Substitutions in a minibinder against the small subunit of 3-isopropylmalate dehydratase

The target is the small subunit of 3-isopropylmalate dehydratase from Bacillota, an enzyme of leucine biosynthesis.

Target sequence: MNSKASVIFKDNIDTDILIPKNFLKTTKRTGFEDALFFPWRYDEDGKVIEDFELNKEENRENTILIVGENFGCGSSREHAAWALQDYGIRVVIAGSYSPIFYMNWINNLNLPIILNREDRMKLIEEARKGVEVVVNLADQSITCGDLTFNFEIEEAFKEKLLKGEDSIEEILTYIDDIEEYERTHKR

Starting binder, 92 residues: GRRRRRERLFEKLREYFPEEKVDRAAEYFEEFYDDDDDDDEAIDELVAKAMIVLFMLENGVSVKRMENFMRKFGFSDEEIEAVEEFVESFRR

Computed backbone of the complex, before any changes:
């Protein structure tokens, strides 16, 4: 995967920030992209906060998010993973994660990368110049310009993510329905 | 109470995993964890550990393969032994 990276370098981004409680009233599995980071994306009058990282036009297609420590903390809300995914984020690079968020992210076939603060700061410096970040799960590497980082991931999780990636590609090729996609990812 | 919170969290796991496996995992973890040790962090830790065990059952992953990760995640040696016996009971 290669993408420009969005950067919100803050610790303790909790589930209230990721998806406010008022968006949890719906029973739909999808449609949460507008809820993601709602308190930081919109002001009290509902107007877009234009200088917020995810509201910038150049970042709309980014699939990689770089954050601080303890990402996804607070109450357990699988909707936080759904909001990130619905928005288009597939890879998070953090210093650490809430354990429940980490597993929810994996279970939704997304990649949680752990990088220490020093490496994240180097990566952020290059990413903010608009340099594309290349994440290679098979090699467990991140490349950005002349920088290369390696990350650890439990092999069983890696195998599931690689297998799920192949299944998604097959489904998209045949224009498959949601039920087939969900069946593949429920395993 | 905290018992109700734990029950609601395991009900949520049924959205990811087969109900029978979730029910057996909840029963096993209830035996292993003292109800009187239930604060919000302890319940979240239990749920996270249950999610790892359910991942192993769904994907056919042995404790032997994941035991280093489980230790880093906070499983004790006693918990790992109990999970190994539990997971093997599903493979017969």
């Amino acid at each position: 995967m290669n993408s420009k990276a969005s950067v919100i370098f803050k610790d303790n981004i909790d589930t209230d920030i990721l998806i406010p409680k008022n968006f949890l009233k719906t029973t739909k599995r999808t449609g949460f992209e507008d809820a993601l980071f709602f308190p930081w994306r919109y002001d009290e009058d509902g107007k877009v906060i234009e200088d917020f990282e995810l509201n910038k036009e150049e970042n709309r297609e980014n699939t990689i998010l770089i954050v601080g420590e303890n990402f996804g903390c607070g109450s357990s809300r699988e909707h936080a993973a759904w909001a990130l995914q619905d928005y288009g984020i597939r890879v998070v690079i953090a210093g650490s994660y809430s354990p429940i968020f980490y597993m929810n992210w994996i279970n939704n076939l997304n990649l949680p990368i752990i990088l220490n603060r020093e490496d994240r700061m180097k990566l952020i410096e290059e990413a903010r110049k608009g340099v594309e970040v290349v994440v290679n799960l098979a090699d467990q590497s991140i490349t950005c310009g002349d920088l290369t980082f390696n990350f650890e991931i439990e092999e069983a999780f890696k195998e599931k993510l690689l297998k799920g990636e192949d299944s998604i590609e097959e489904i998209l090729t045949y224009i498959d329905d949601i039920e087939e996609y969900e069946r593949t990812h429920k395993r | 109470g905290r018992r109700r919170r734990r029950e609601r969290l395991f009900e949520k796991l049924r959205e990811y995993f087969p109900e029978e496996k979730v029910d057996r995992a909840a029963e096993y973890f209830e035996e292993f964890y003292d109800d009187d040790d239930d604060d919000d962090e302890a319940i979240d830790e239990l749920v996270a550990k249950a999610m790892i065990v359910l991942f192993m059952l769904e994907n056919g992953v042995s404790v032997k393969r994941m035991e280093n990760f489980m230790r880093k995640f906070g499983f004790s040696d006693e918990e790992i032994e109990a999970v190994e016996e539990f997971v093997e009971s599903f493979r017969r």

The site centres on two helical stretches of the target. One offers the largely nonpolar P99, I100, Y102 and M103, and the other offers A156, F157 and K160, with E154 in a neighbouring loop. The starting binder covers them mainly with its helices 3 and 4.

All structures and binding effects here are computed, so they are informed estimates and not measurements. Every substitution is in the binder, and each mutant is made from and compared with the parent, the best design so far.

1. Problem: Classify the predicted effect of I52M with K72Q on binding as increased, decreased or unchanged. Solution: Greatly decreased. In the parent, I52 in helix 3 rests on target M103, while K72 in helix 4 has no steady partner. The mutant cannot be placed reliably on the target, so its contacts offer no explanation.

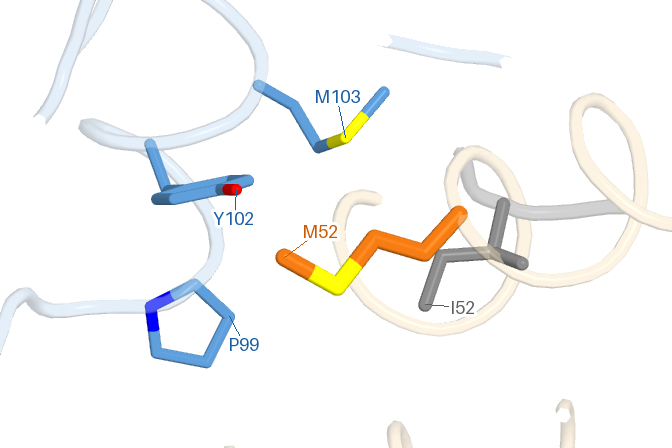
I52M near target P99, Y102 and M103, with the old side chain gray, the new one orange and target residues blue. The close-ups each come from a single predicted structure, whose polar contacts are dashed; the text counts only contacts that most of the models share.

2. Problem: Do Y16D and R65L reduce the binder's predicted hold? Solution: Yes, the modelled hold is reduced, and the binding position becomes uncertain. Y16 in helix 1 lies against target E78 and hydrogen-bonds to it, and R65 in helix 4 forms a salt bridge with target E159. Aspartate would bring like charges together and leucine cannot pair with an acid, so either could contribute.

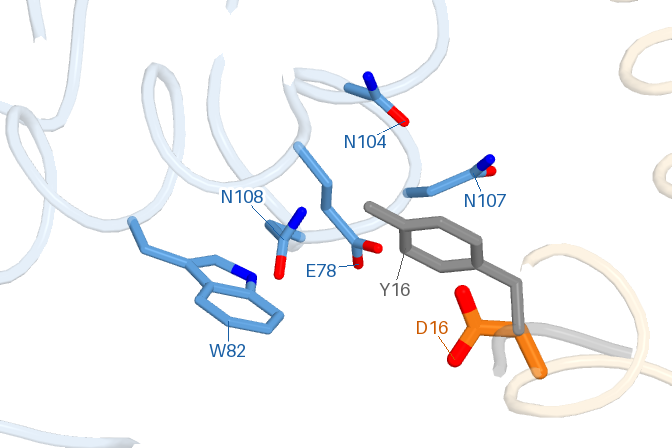
Y16D with target E78, W82, N104, N107 and N108.

3. Problem: Do K72Q, G74R and E78R cost anything in predicted binding? Solution: Yes, much of the predicted binding is lost, and no dependable pose emerges. These positions, in helix 4, the following loop and helix 5, have no steady target contacts in the parent, so the interface does not explain the loss.

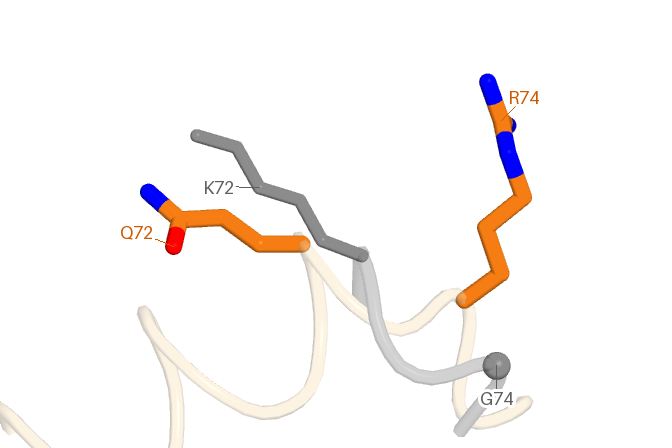
G74R and K72Q overlaid on the parent's pose, with no target residue near enough to draw.

4. Problem: How should the N59P, M66I mutant rank against the parent in predicted binding? Solution: Far below it, with no clear placement. N59 in helix 3 hydrogen-bonds to target K160, and M66 in helix 4 lies against target E154, A156 and F157. Proline cannot make that bond and may distort the helix, while branched isoleucine may fit less well than flexible methionine.

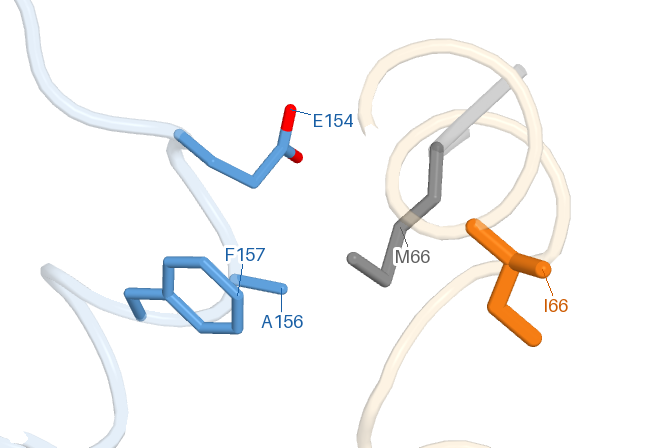
M66I overlaid on the parent's pose, with target E154, A156 and F157.

5. Problem: Is predicted binding increased, decreased or unchanged by M51W and N59Q? Solution: Sharply decreased, and the pose is unresolved. M51 in helix 3 sits against target M103 and N104, where tryptophan may be too bulky. Glutamine also lengthens the side chain that bonds to target K160, and the two effects cannot be separated.

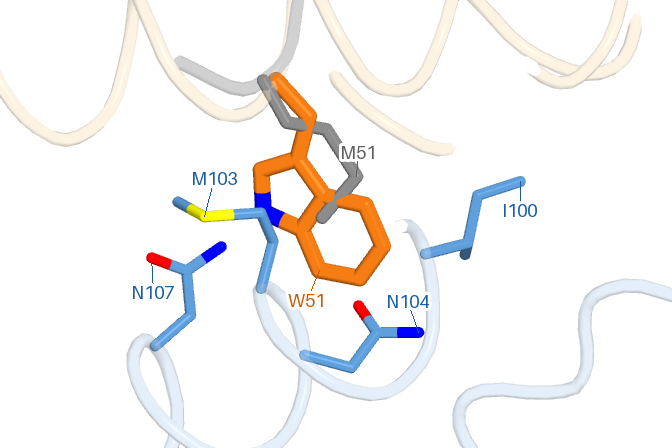
M51W overlaid on the parent's pose, with target I100, M103, N104 and N107.

6. Problem: Do A48G, M51Q and I52M weaken the modelled hold? Solution: No, the predicted hold becomes firmer, and this mutant becomes the parent. Within helix 3, A48 rests on target P99, whereas G48 only grazes that area. Q51 keeps target M103 but leaves N104, and M52 spreads from target M103 to P99 and Y102.

The binder shifts. Its Y16 trades packing on target E78 for I100 and a hydrogen bond to S76, and its E41 reaches target G74. Binder V61 and R65 lose target A156 and E159, respectively. Since I52M also appears in mutant 1, its value may depend on its neighbours, perhaps on room left by glycine.

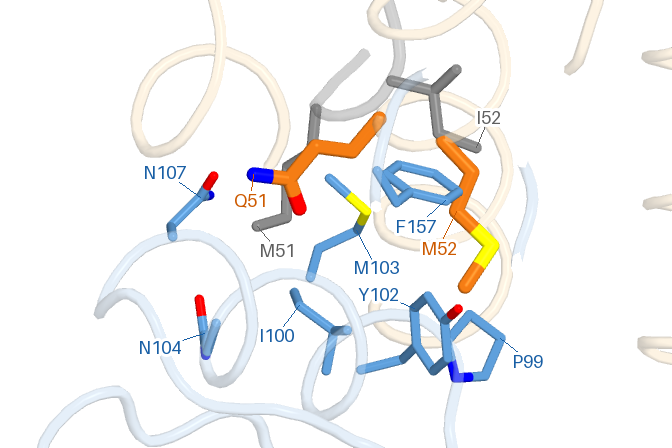
M51Q and I52M with target P99, I100, Y102, M103, N104, N107 and F157.

7. Problem: Is there a predicted binding cost to D44G and F73Y? Solution: Yes, a large one, with no trustworthy pose. D44 in helix 3 touches target S75 and S76 and hydrogen-bonds to the S76 backbone, which glycine has no side chain to do. F73 in helix 4 nestles among target Y97, P99, Y102 and I114, where an added hydroxyl may be hard to accommodate.

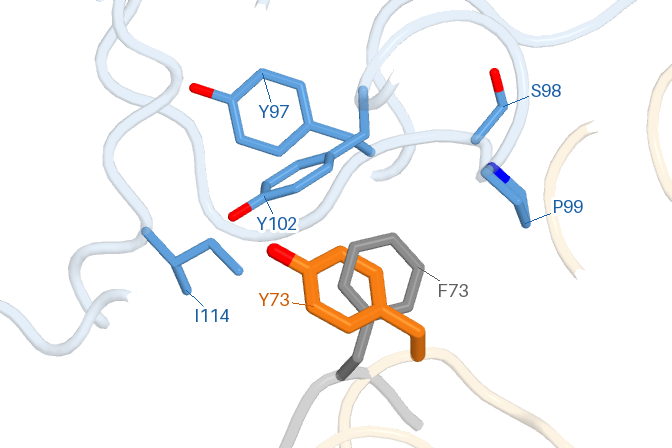
F73Y with target Y97, S98, P99, Y102 and I114.

8. Problem: Where does the F73M, G74R mutant rank in predicted binding? Solution: Above the parent, which it replaces. M73 keeps only target Y102 of phenylalanine's partners, but loop position 74, previously unengaged, now forms a salt bridge with target E69. Binder K72 gains target I114, while binder D44 and F55 lose target S75 and M103, respectively. The charge pair plausibly helps, though it is not isolated, and G74R also appears in the much poorer mutant 3.

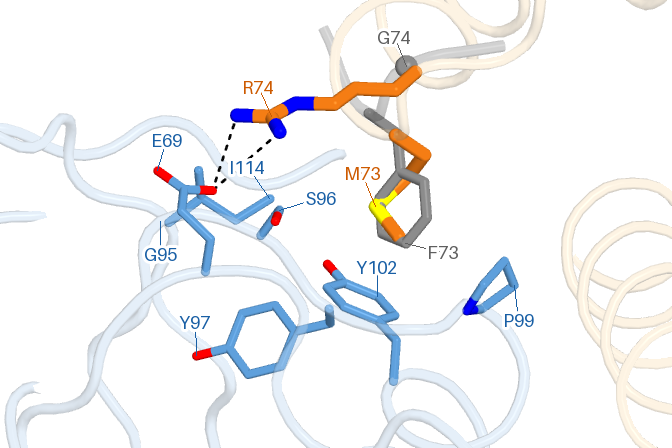
F73M and G74R with target E69, G95, S96, Y97, P99, Y102 and I114.

9. Problem: Classify the predicted effect of D44K, V61I and R74P on binding. Solution: Greatly decreased, with no settled placement. Lysine cannot accept the hydrogen bond that D44 makes with the target S76 backbone, and proline removes the salt bridge to target E69. Isoleucine also enlarges a loop residue lying against target E154. The lost polar links are the likelier causes.

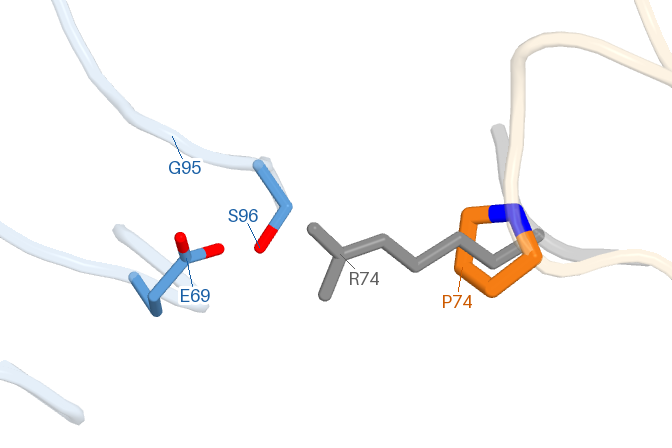
R74P overlaid on the parent's pose, with target E69, G95 and S96.

10. Problem: Do K49R and Q51V loosen the predicted hold? Solution: Yes, the computed hold is reduced. In helix 3, R49 still lies on target P99 and V51 on target M103. Binder R5 newly meets target I178, and binder L9 meets target I175 and I178. These contacts do not explain the decline, although valine is less suited to a helix than glutamine.

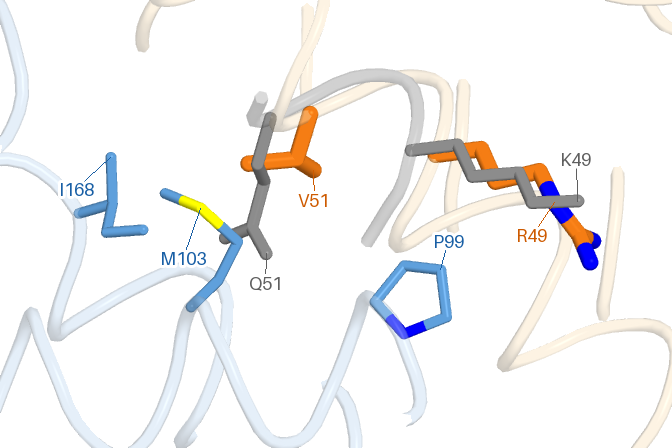
Q51V and K49R with target P99, M103 and I168, the parent overlaid on the mutant's pose.

11. Problem: Do E45Y and M52Y cost any predicted binding? Solution: Yes, a great deal. In helix 3, Y45 loses glutamate's contact with target P99. Y52 keeps target P99 and M103 and hydrogen-bonds to the P99 backbone, but gives up Y102. The binder shifts, regaining contacts with target M103, A156 and E159, while its E41 and D44 let go of target G74 and S76. The bulky rings may displace it from that loop.

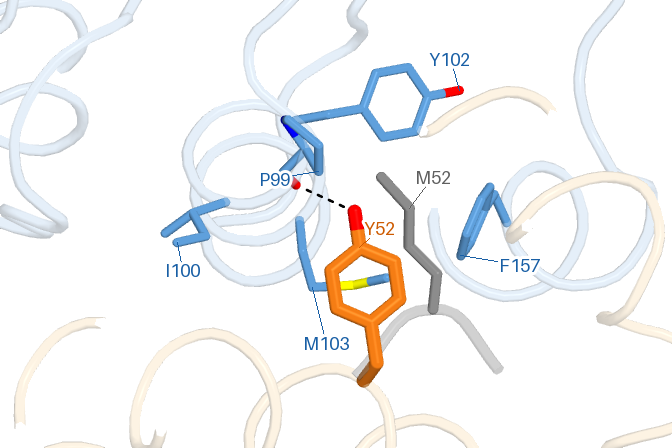
M52Y with target P99, I100, Y102, M103 and F157.

12. Problem: How should the L9Q, K72Q mutant rank in predicted binding? Solution: Above the parent, so both substitutions carry forward. Position 9 in helix 1 has no steady target contact before or after. Q72 stays against target I114 and exchanges lysine's salt bridge with target E152 for a hydrogen bond to that residue's backbone. This may suit the present pose, in which position 72 reaches the target, unlike in the parent of mutants 1 and 3. L9Q may also contribute.

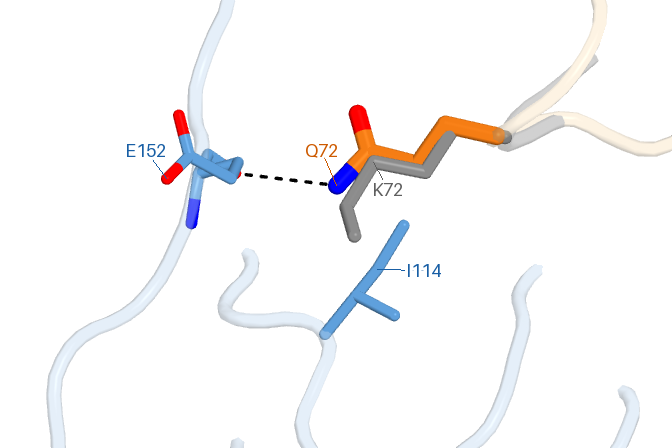
K72Q with target I114 and E152.

13. Problem: Is predicted binding increased, decreased or unchanged by F69A and Q72R? Solution: Greatly decreased, and no reliable pose remains. F69 in helix 4 spans target Y102, E154 and F157, linking both helical stretches. Alanine probably leaves a gap between those aromatic residues, while arginine may disturb the backbone bond to target E152.

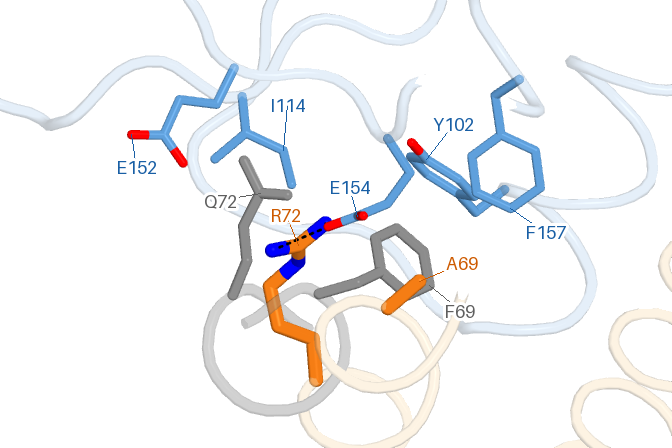
F69A and Q72R with target Y102, I114, E152, E154 and F157.

14. Problem: Do E45F and F55N reduce the modelled hold? Solution: Yes, the predicted hold is much reduced. F45 still rests on target P99. In helix 3, F55 covers target A156, F157 and K160, whereas N55 keeps only F157 and picks up M103. Binder M56 gains target E154. A small polar group probably replaces the ring poorly, although E45F may share the blame.

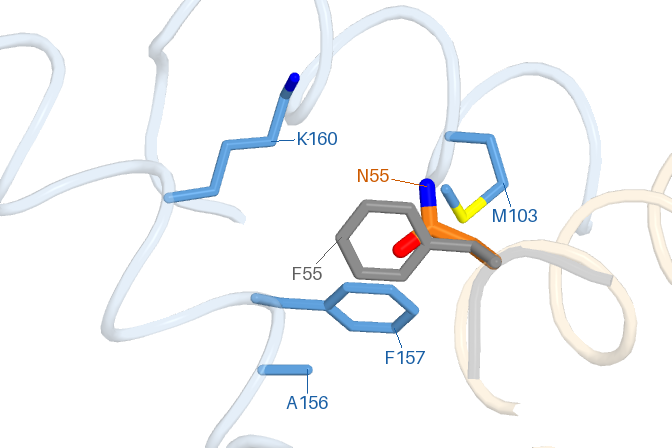
F55N with target M103, A156, F157 and K160.

15. Problem: Do K49T and R65K carry a cost in predicted binding? Solution: Yes, modelled binding falls. K49 lies along target P99, and R65 now forms a salt bridge with target E154. Both shorter replacements only brush these partners, although binder F75 gains target P99. Reach seems to matter, since keeping the charge at position 65 does not keep the bridge.

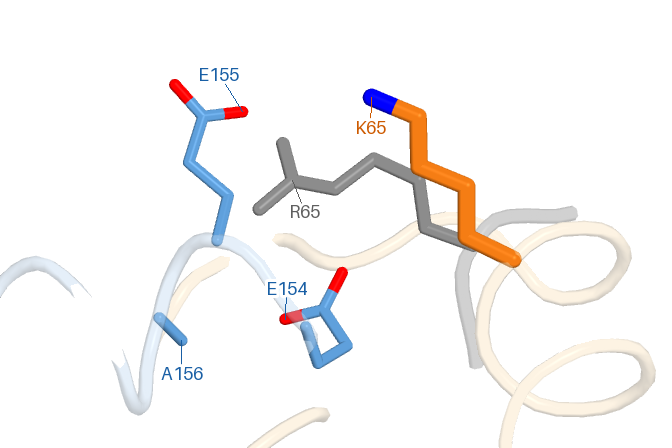
R65K with target E154, E155 and A156.

16. Problem: Where does the F55M, R74H mutant rank in predicted binding? Solution: Far below the parent. M55 keeps target F157 and K160 but trades A156 for M103, and binder M56 gains target E154. Shorter and mostly uncharged, H74 loses the bridge to target E69 and only grazes target S96. Losing either the aromatic ring or the charge pair could account for this.

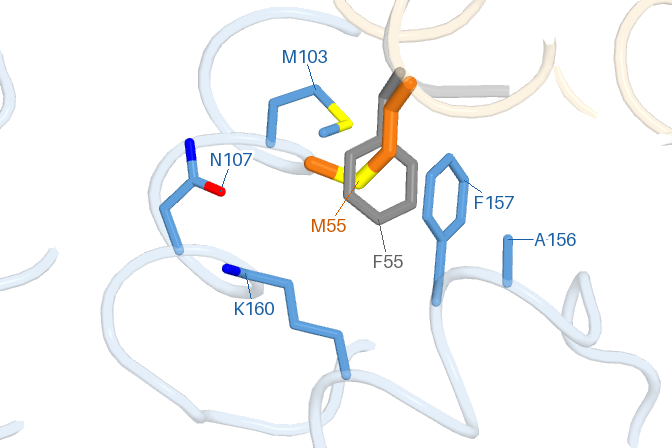
F55M with target M103, N107, A156, F157 and K160.

17. Problem: Classify the predicted effect of M52V and F55Y on binding. Solution: Strongly decreased. V52 keeps target M103 and gains F157 but loses P99 and Y102, while binder M73 picks up target P99. Y55 retains all of phenylalanine's partners and adds target M103. Valine's short reach is the likelier problem.

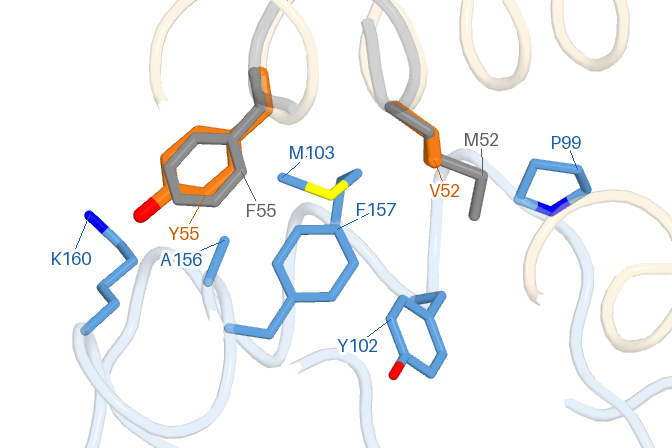
F55Y and M52V with target P99, Y102, M103, A156, F157 and K160.

18. Problem: Do E41A and F55Y weaken the predicted hold? Solution: No, the modelled hold is about the same, and the parent is kept. A41 in helix 3 still touches target G74 but loses glutamate's hydrogen bond to its backbone. Y55 covers target A156, F157 and K160 as phenylalanine does. Tyrosine thus seems tolerated, which points further to M52V in mutant 17.

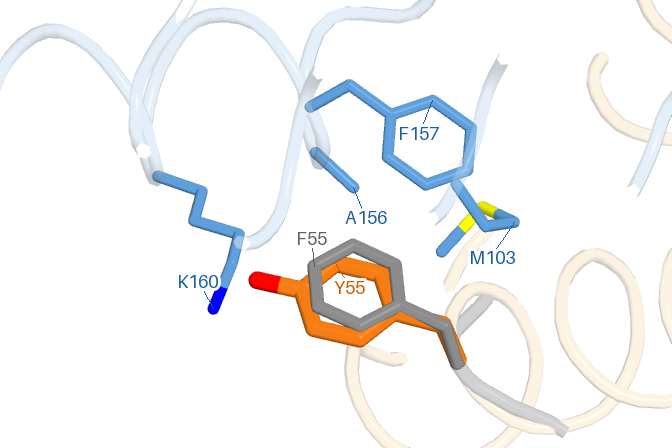
F55Y with target M103, A156, F157 and K160.

The best design is mutant 12, which carries L9Q, A48G, M51Q, I52M, K72Q, F73M and G74R. Its interface is modelled with confidence, and its predicted binding is far better than that of the start.

Final binder: GRRRRRERQFEKLREYFPEEKVDRAAEYFEEFYDDDDDDDEAIDELVGKAQMVLFMLENGVSVKRMENFMRQMRFSDEEIEAVEEFVESFRR

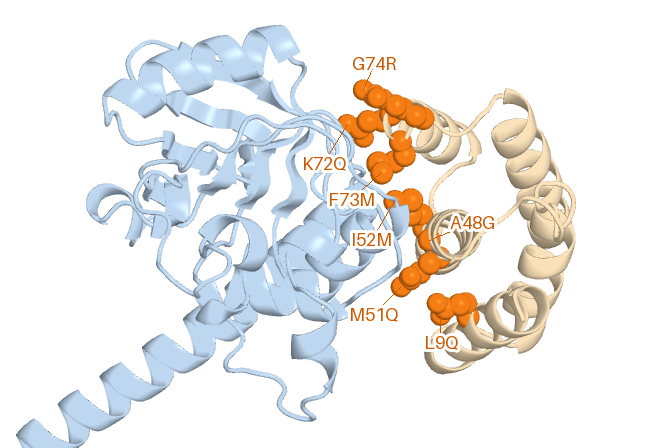
The final complex, with the target pale blue, the binder pale orange and side chains that differ from the start as orange spheres.

The predictions favor a nonpolar core at the interface. They prefer flexible methionine at binder position 52, alongside G48 and Q51, over target P99, Y102 and M103. They favor phenylalanine or tyrosine at 55 against target A156, F157 and K160, and phenylalanine at 69 against target Y102 and F157, with M73 beside it.

Around that core, they favor side chains that reach specific partners. Binder D44 and Q72 bond to the backbones of target S76 and E152, binder R65 and R74 pair with target E154 and E69, and the long binder K49 lies on target P99. The hydrogen bond from binder E41 appears dispensable.

The predictions argue against valine or tyrosine at binder position 52, aromatic rings at 45, loss of the rings at 55 or 69, and substitutions that break the links from 44, 65 or 74. Because every mutant combines substitutions, these preferences are inferences, and the same substitution can fare differently in another setting.